# Side-chain replacements in a nanobody against MntR

The target is the bacterial transcriptional regulator MntR.

Target sequence: MHKRVDLTESLEDYLETILMLEEANHVARSRDIAANMGIQRGSVTSMLKNLAEKELINYEPYGYITLTPEGKNIAREITKRHALLKDFFTRVVQIDSEKADVMACKMEHSVDRDSLEKLTRFIEFIDKCPRTGKEWIDSFKNFCIAGEKDWSGCFACIKECENRHMEKRSDSA

Starting nanobody, numbered sequentially along the chain: QLQLVESGGGLVQAGGSMRLSCAASRNIGLNAMGWHRQAPGKQRELVAKIFRDVTNYADSVKGRFTISRDNTKNTVYLQMNSLKVEDTAVYYCAARDVFTNEEYWGQGTQVTVSS

Predicted starting complex, target first:
């Protein structure tokens, strides 16, 4: 089994949770971490010690936890991955927000780092490309609701995109 | 640039309820969102904050106010129950980007609680 440069899924979940508590409450406490993650307080202590040994958190005697600069950078990256996947599922795929949140949490740990980066760039491309922006997404939503679409209008859209991107074709689509 | 527009303020009797809305101009999934208020002659104070599923409230509003968010509508809400005359203030929606630390503020909405 490969020894990863990245943290385990469990440790990443803790960092993300600590960031959430810091952003909302200014401090994170062991009981709040346990409550947010739906686990026993005793289970939290060993994971916090592990994170402290890795110099990713400052572990205070009275249960106050803060992120180190490195810990915060990692937590922010994980939070960005979560937000990206949730936005994709809710806005593009149009999955219920609660289900999308659960799926984003699980999927961010299952996708390798290179694949997640490409997904990130794909979503950014959808947002910025004149062809695929909000109107394209709304068209997809209407297709899902109606079950039918008049594809004649899409030829004009395709031709406009073809003129903009002469080196690219939609043969693979 | 994120723009925030508050709505739902107005005049309400003490003991009544009111719901404020804050519409954001783009996705707020990466923002810590909050409500602040400023009463005449006083400093602006935090009322409630939300980031993801974590919320925090000022002691003066705990149990009476509830902050929530709907990311699909890019909207944050403040449900205010059991309103008191002391709750009279201009209420501001605020957002802070977790990655850049840049802060954004709405123009505010007046809430007036009459006895």
């Amino acid at each position: 089994m490969h020894k990863r440069v990245d943290l385990t899924e469990s440790l990443e979940d803790y960092l993300e949770t600590i960031l959430m508590l810091e952003e909302a409450n200014h401090v994170a406490r062991s009981r709040d971490i346990a409550a947010n993650m739906g686990i026993q307080r005793g289970s939290v202590t060993s994971m916090l010690k592990n994170l402290a040994e890795k110099e990713l958190i400052n572990y205070e005697p009275y249960g106050y936890i803060t992120l180190t600069p490195e810990g915060k950078n990692i937590a922010r990256e994980i939070t960005k991955r979560h937000a990206l996947l949730k936005d994709f599922f809710t806005r593009v795929v149009q999955i219920d927000s609660e289900k999308a949140d659960v799926m984003a949490c699980k999927m961010e740990h299952s996708v390798d780092r290179d694949s997640l980066e490409k997904l990130t760039r794909f979503i950014e491309f959808i947002d910025k490309c004149p062809r695929t922006g909000k109107e394209w997404i709304d068209s997809f939503k209407n297709f899902c609701i109606a079950g039918e679409k008049d594809w004649s209008g899409c030829f004009a859209c395709i031709k406009e995109c073809e003129n903009r991107h002469m080196e690219k074709r939609s043969d693979s689509a | 640039q994120l723009q925030l527009v508050e709505s739902g303020g107005g005049l309400v009797q003490a003991g009544g309820s009111m719901r404020l809305s804050c519409a954001a101009s783009r996705n707020i999934g990466l923002n810590a969102m909050g409500w602040h208020r400023q009463a005449p002659g006083k400093q602006r104070e935090l009322v409630a904050k939300i980031f993801r599923d974590v919320t925090n409230y000022a002691d003066s509003v705990k149990g009476r106010f509830t902050i929530s968010r709907d990311n699909t509508k890019n909207t944050v809400y403040l449900q205010m129950n059991s309103l008191k005359v002391e709750d009279t203030a201009v209420y501001y929606c605020a957002a802070r980007d977790v990655f850049t630390n840049e802060e954004y503020w709405g123009q505010g909405t007046q809430v007036t609680v009459s006895s």

All structures and binding effects described here are computed predictions, not experimental measurements.

(1) Q: What does K49T, in the nanobody's CDR2, do to predicted binding? A: It makes little difference, and the starting design remains the current lead. Lys49 hydrogen-bonds to the backbone of target Glu23, whereas Thr49 bonds to that of target Ala24. Hydrogen bonds from binder Arg52 to target His82 and from binder Asn56 to target Ala24 disappear, so this network seems able to rearrange at little net cost.

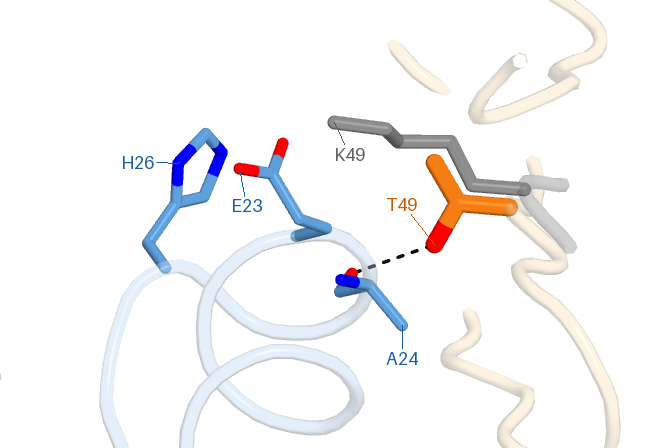
K49T beside target Glu23, Ala24 and His26, with the old side chain gray, the new one orange and target residues blue. The close-ups each come from a single predicted structure, whose polar contacts are dashed; the text follows the consensus of the predictions, so the two can differ.

(2) Q: How does N56E, also in CDR2, fare? A: It is predicted to destabilize the complex greatly and is dropped. Asn56 hydrogen-bonds to the backbone of target Ala24 and rests against target Asn25. With glutamate, the nanobody has no reliably modelled position. A longer, charged side chain may fit poorly here, and it cannot donate a hydrogen bond as the amide can.

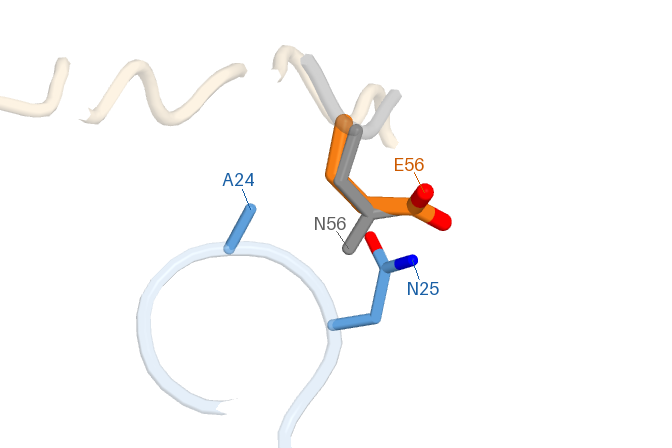
N56E with target Ala24 and Asn25.

(3) Q: What follows from N27F in CDR1? A: The variant is a poorer predicted binder, so Asn27 stays. Its hydrogen bond to target Asp87 gives way to ring packing against target Ala83, Leu84 and Asp87, while binder Asn56 loses contact with target Asn25. The added nonpolar contact apparently does not repay these losses.

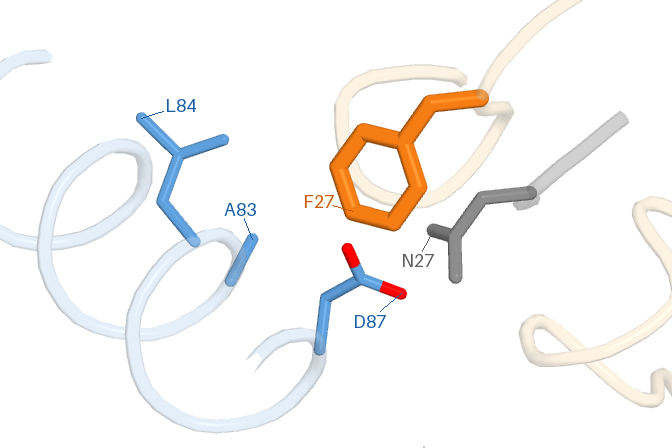
N27F with target Ala83, Leu84 and Asp87.

(4) Q: How does N101D, in CDR3, compare with the current lead? A: It outperforms the starting design in silico and is carried forward. Asn101 only grazes target Arg76, but Asp101 forms a salt bridge with it. Since the two side chains are nearly the same size, the negative charge is the likely source of the gain.

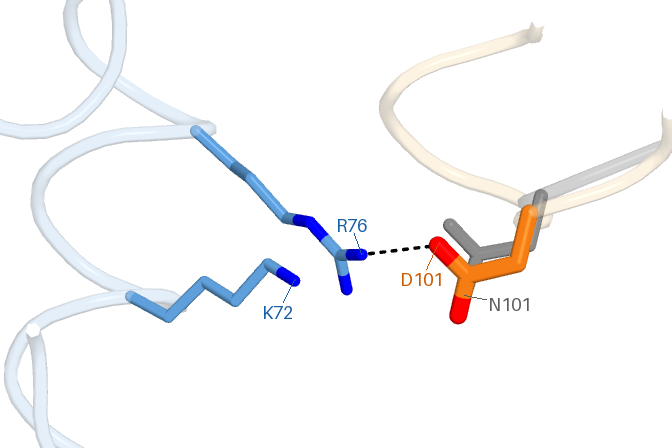
N101D with target Lys72 and Arg76.

(5) Q: What is the effect of R52T in CDR2? A: The variant is expected to be a much weaker binder and is set aside. Arg52 forms a salt bridge with target Glu16 and lies against target Met20 and His82. The threonine variant yields no trustworthy pose, plausibly because a short, neutral side chain supplies neither the reach nor the charge.

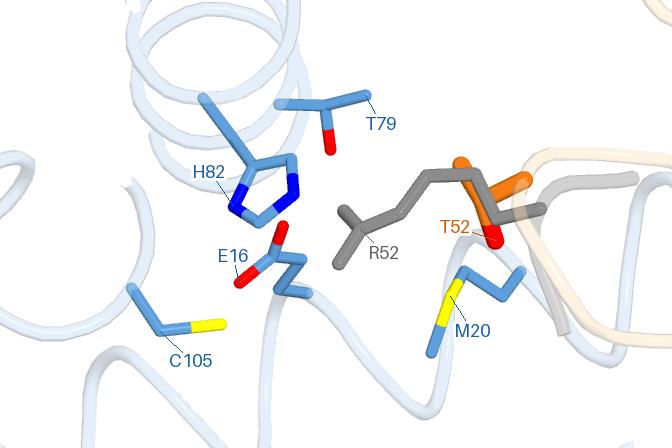
R52T with target Glu16, Met20, Thr79, His82 and Cys105.

(6) Q: What happens with V54A in CDR2? A: Predicted binding is about the same, and the current lead keeps Val54. Valine touches target Met20, Leu21 and Ala24, while alanine retains Met20 and Leu21. The contact with Ala24 therefore appears dispensable.

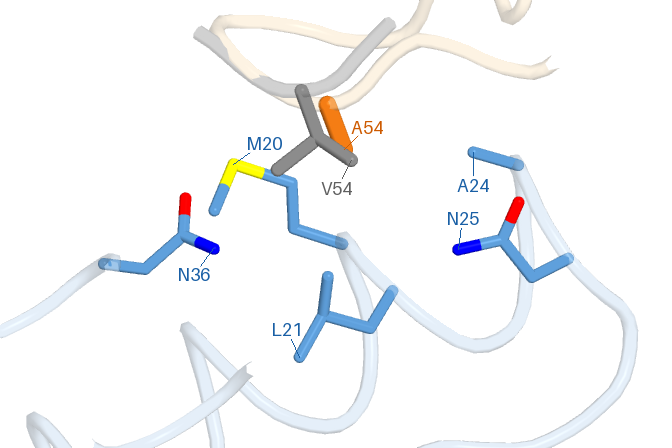
V54A with target Met20, Leu21, Ala24, Asn25 and Asn36.

(7) Q: How does the CDR2 replacement R52Y turn out? A: It underperforms badly in silico and is discarded. No dependable pose emerges to show what tyrosine touches. Its ring offers bulk but cannot reproduce arginine's salt bridge with target Glu16, which suggests that size alone is insufficient.

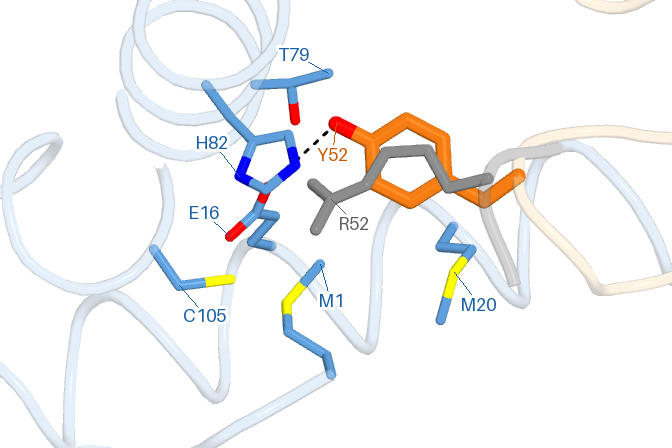
R52Y with nearby target residues, including Glu16, Met20 and His82.

(8) Q: What does D101E do in CDR3? A: It performs about as well as the current lead in silico, so Asp101 is retained. Glutamate preserves the salt bridge with target Arg76 and adds packing against it. The charge seems to matter more than the length of the side chain carrying it.

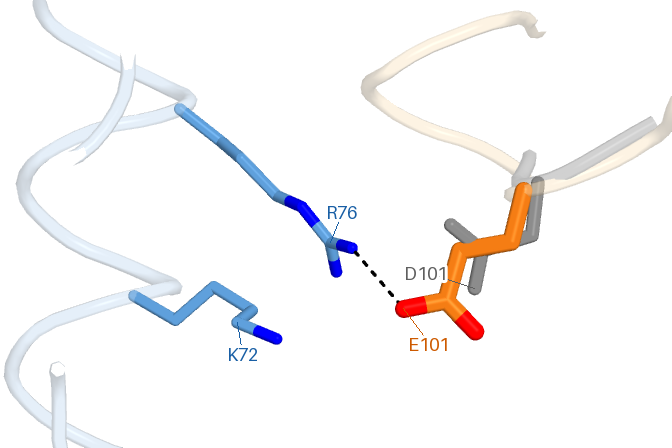
D101E with target Lys72 and Arg76.

(9) Q: What comes of V54Y in CDR2? A: This is a far poorer predicted binder, and it is not kept. Valine fits against target Met20, Leu21 and Ala24, but with tyrosine the complex cannot be modelled with confidence. Given that alanine is tolerated, the large ring probably crowds this nonpolar patch.

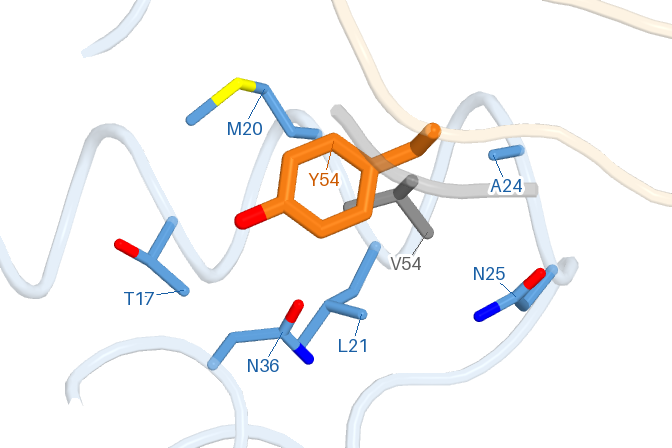
V54Y with surrounding target residues, including Met20, Leu21 and Ala24.

(10) Q: How does R96K, in CDR3, affect the complex? A: It is predicted to stabilize the complex and joins N101D in the current lead. Arg96 forms a salt bridge with target Glu23 but sits near the positive charges of target Lys72 and Arg76. Lys96 keeps the bridge without those close approaches, which probably eases repulsion. The gain comes even though binder Asp101 now lies near the like-charged target Glu23 and binder Phe99 loses contact with target Lys80.

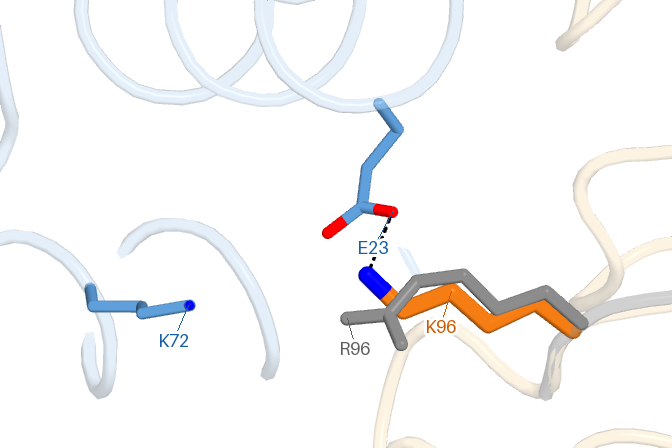
R96K with target Glu23 and Lys72.

(11) Q: What is the result of L30V in CDR1? A: A much weaker binder is expected, so Leu30 stays. Leucine nestles against target Thr79, Lys80 and Ala83, whereas valine only brushes Lys80 and Ala83. Although both are hydrophobic, valine seems too short to sit snugly on this helix.

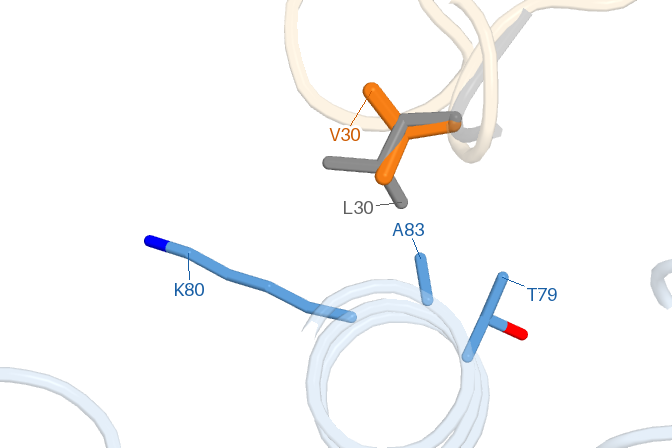
L30V with target Thr79, Lys80 and Ala83.

(12) Q: How does D101I fare in CDR3? A: The replacement is predicted to destabilize the complex severely and is rejected. Isoleucine removes the like-charge approach to target Glu23, but it gives up the salt bridge with target Arg76 and scarcely reaches that residue. As with the asparagine and glutamate comparisons, this points to the value of a negative charge here.

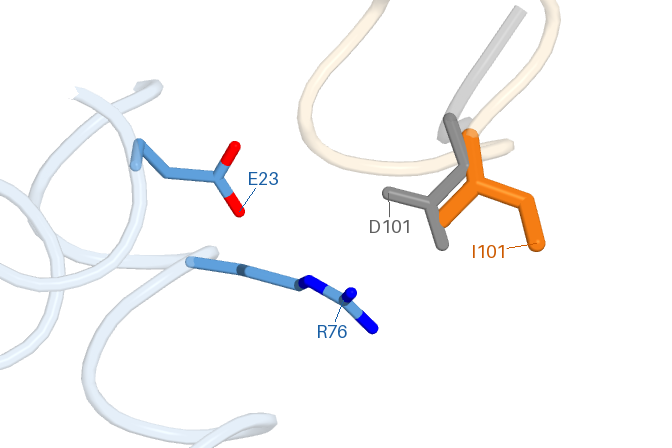
D101I with target Glu23 and Arg76.

(13) Q: What does R52N do in CDR2? A: In silico it underperforms the current lead by a wide margin, and Arg52 remains. Asparagine still touches target Met20 but loses the salt bridge with target Glu16 and the packing on target His82. Together with threonine and tyrosine, it suggests a need for arginine's combination of length and positive charge.

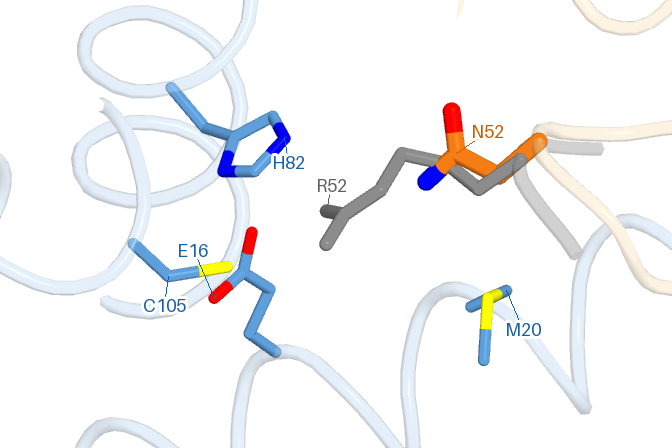
R52N with target Glu16, Met20, His82 and Cys105.

(14) Q: What follows from F99M in CDR3? A: The variant is a better predicted binder and becomes the current lead. Phe99 lies against target Arg76 and makes a backbone hydrogen bond to it. Met99 lacks that bond but packs against both Arg76 and target Lys80, while binder Asn27 loses its hydrogen bond to target Asp87. A flexible chain may suit this surface better than a rigid ring.

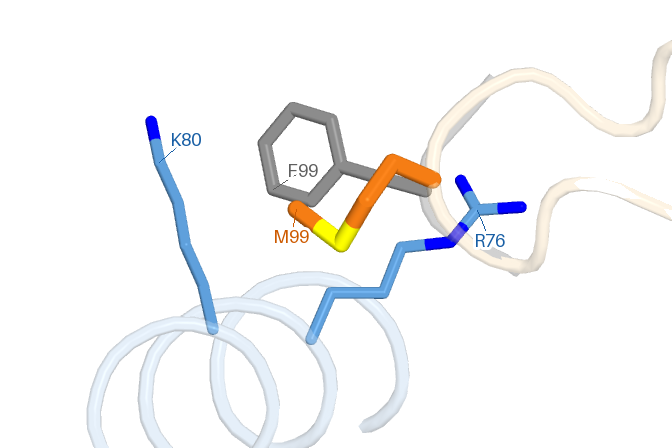
F99M with target Arg76 and Lys80.

(15) Q: How does M99Q, at the same CDR3 position, compare? A: Predicted binding is essentially unchanged, and Met99 is kept. Glutamine gives up target Lys80 but still rests on target Arg76 and adds hydrogen bonds to it. Binder Asn27 regains its bond to target Asp87, and binder Asp53 comes near the target's own Asp101, a like charge. Since glutamine matches methionine, their shared flexibility may explain more than the Lys80 contact does.

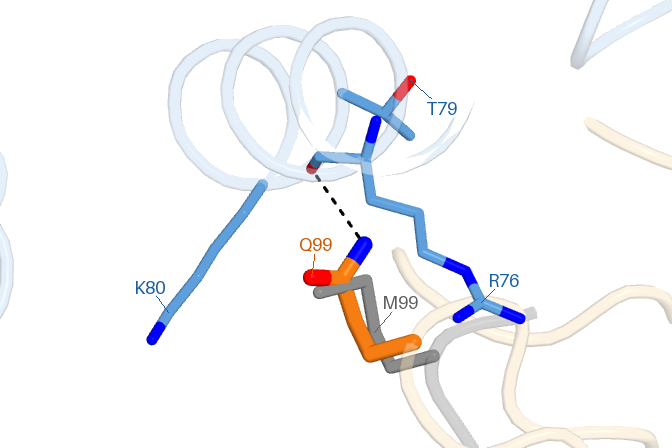
M99Q with target Arg76, Thr79 and Lys80.

The best design overall carries R96K, F99M and N101D, all in CDR3. It is expected to be a far stronger binder than the starting nanobody, and its interface is modelled with confidence.

Final sequence: QLQLVESGGGLVQAGGSMRLSCAASRNIGLNAMGWHRQAPGKQRELVAKIFRDVTNYADSVKGRFTISRDNTKNTVYLQMNSLKVEDTAVYYCAAKDVMTDEEYWGQGTQVTVSS

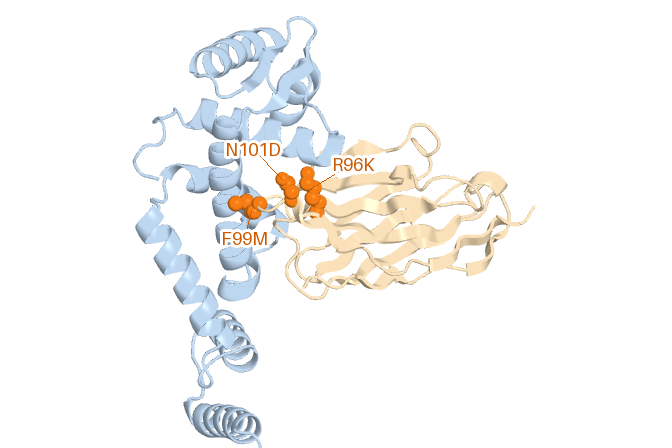
The whole final complex, with the target pale blue, the binder pale orange and side chains that differ from the start as orange spheres.

Against MntR, the predictions favor charges matched to those on its helices: binder Arg52 for target Glu16, binder Lys96 for target Glu23, and either aspartate or glutamate at binder position 101 for target Arg76. At position 96, lysine is preferred to arginine, probably because it stays clear of neighboring positive charges.

For packing, they favor Leu30 against target Thr79, Lys80 and Ala83, a small nonpolar residue at position 54 against target Met20 and Leu21, and flexible methionine or glutamine at position 99 beside target Arg76. Binder Phe51 and Val98 also sit in the interface, although no variant tests them, and position 49 accepts lysine or threonine.

The predictions argue against replacing Arg52 with a neutral residue, shortening Leu30, or removing the negative charge at position 101. They also disfavor glutamate in place of Asn56 and the aromatic rings seen at binder positions 27, 54 and 99.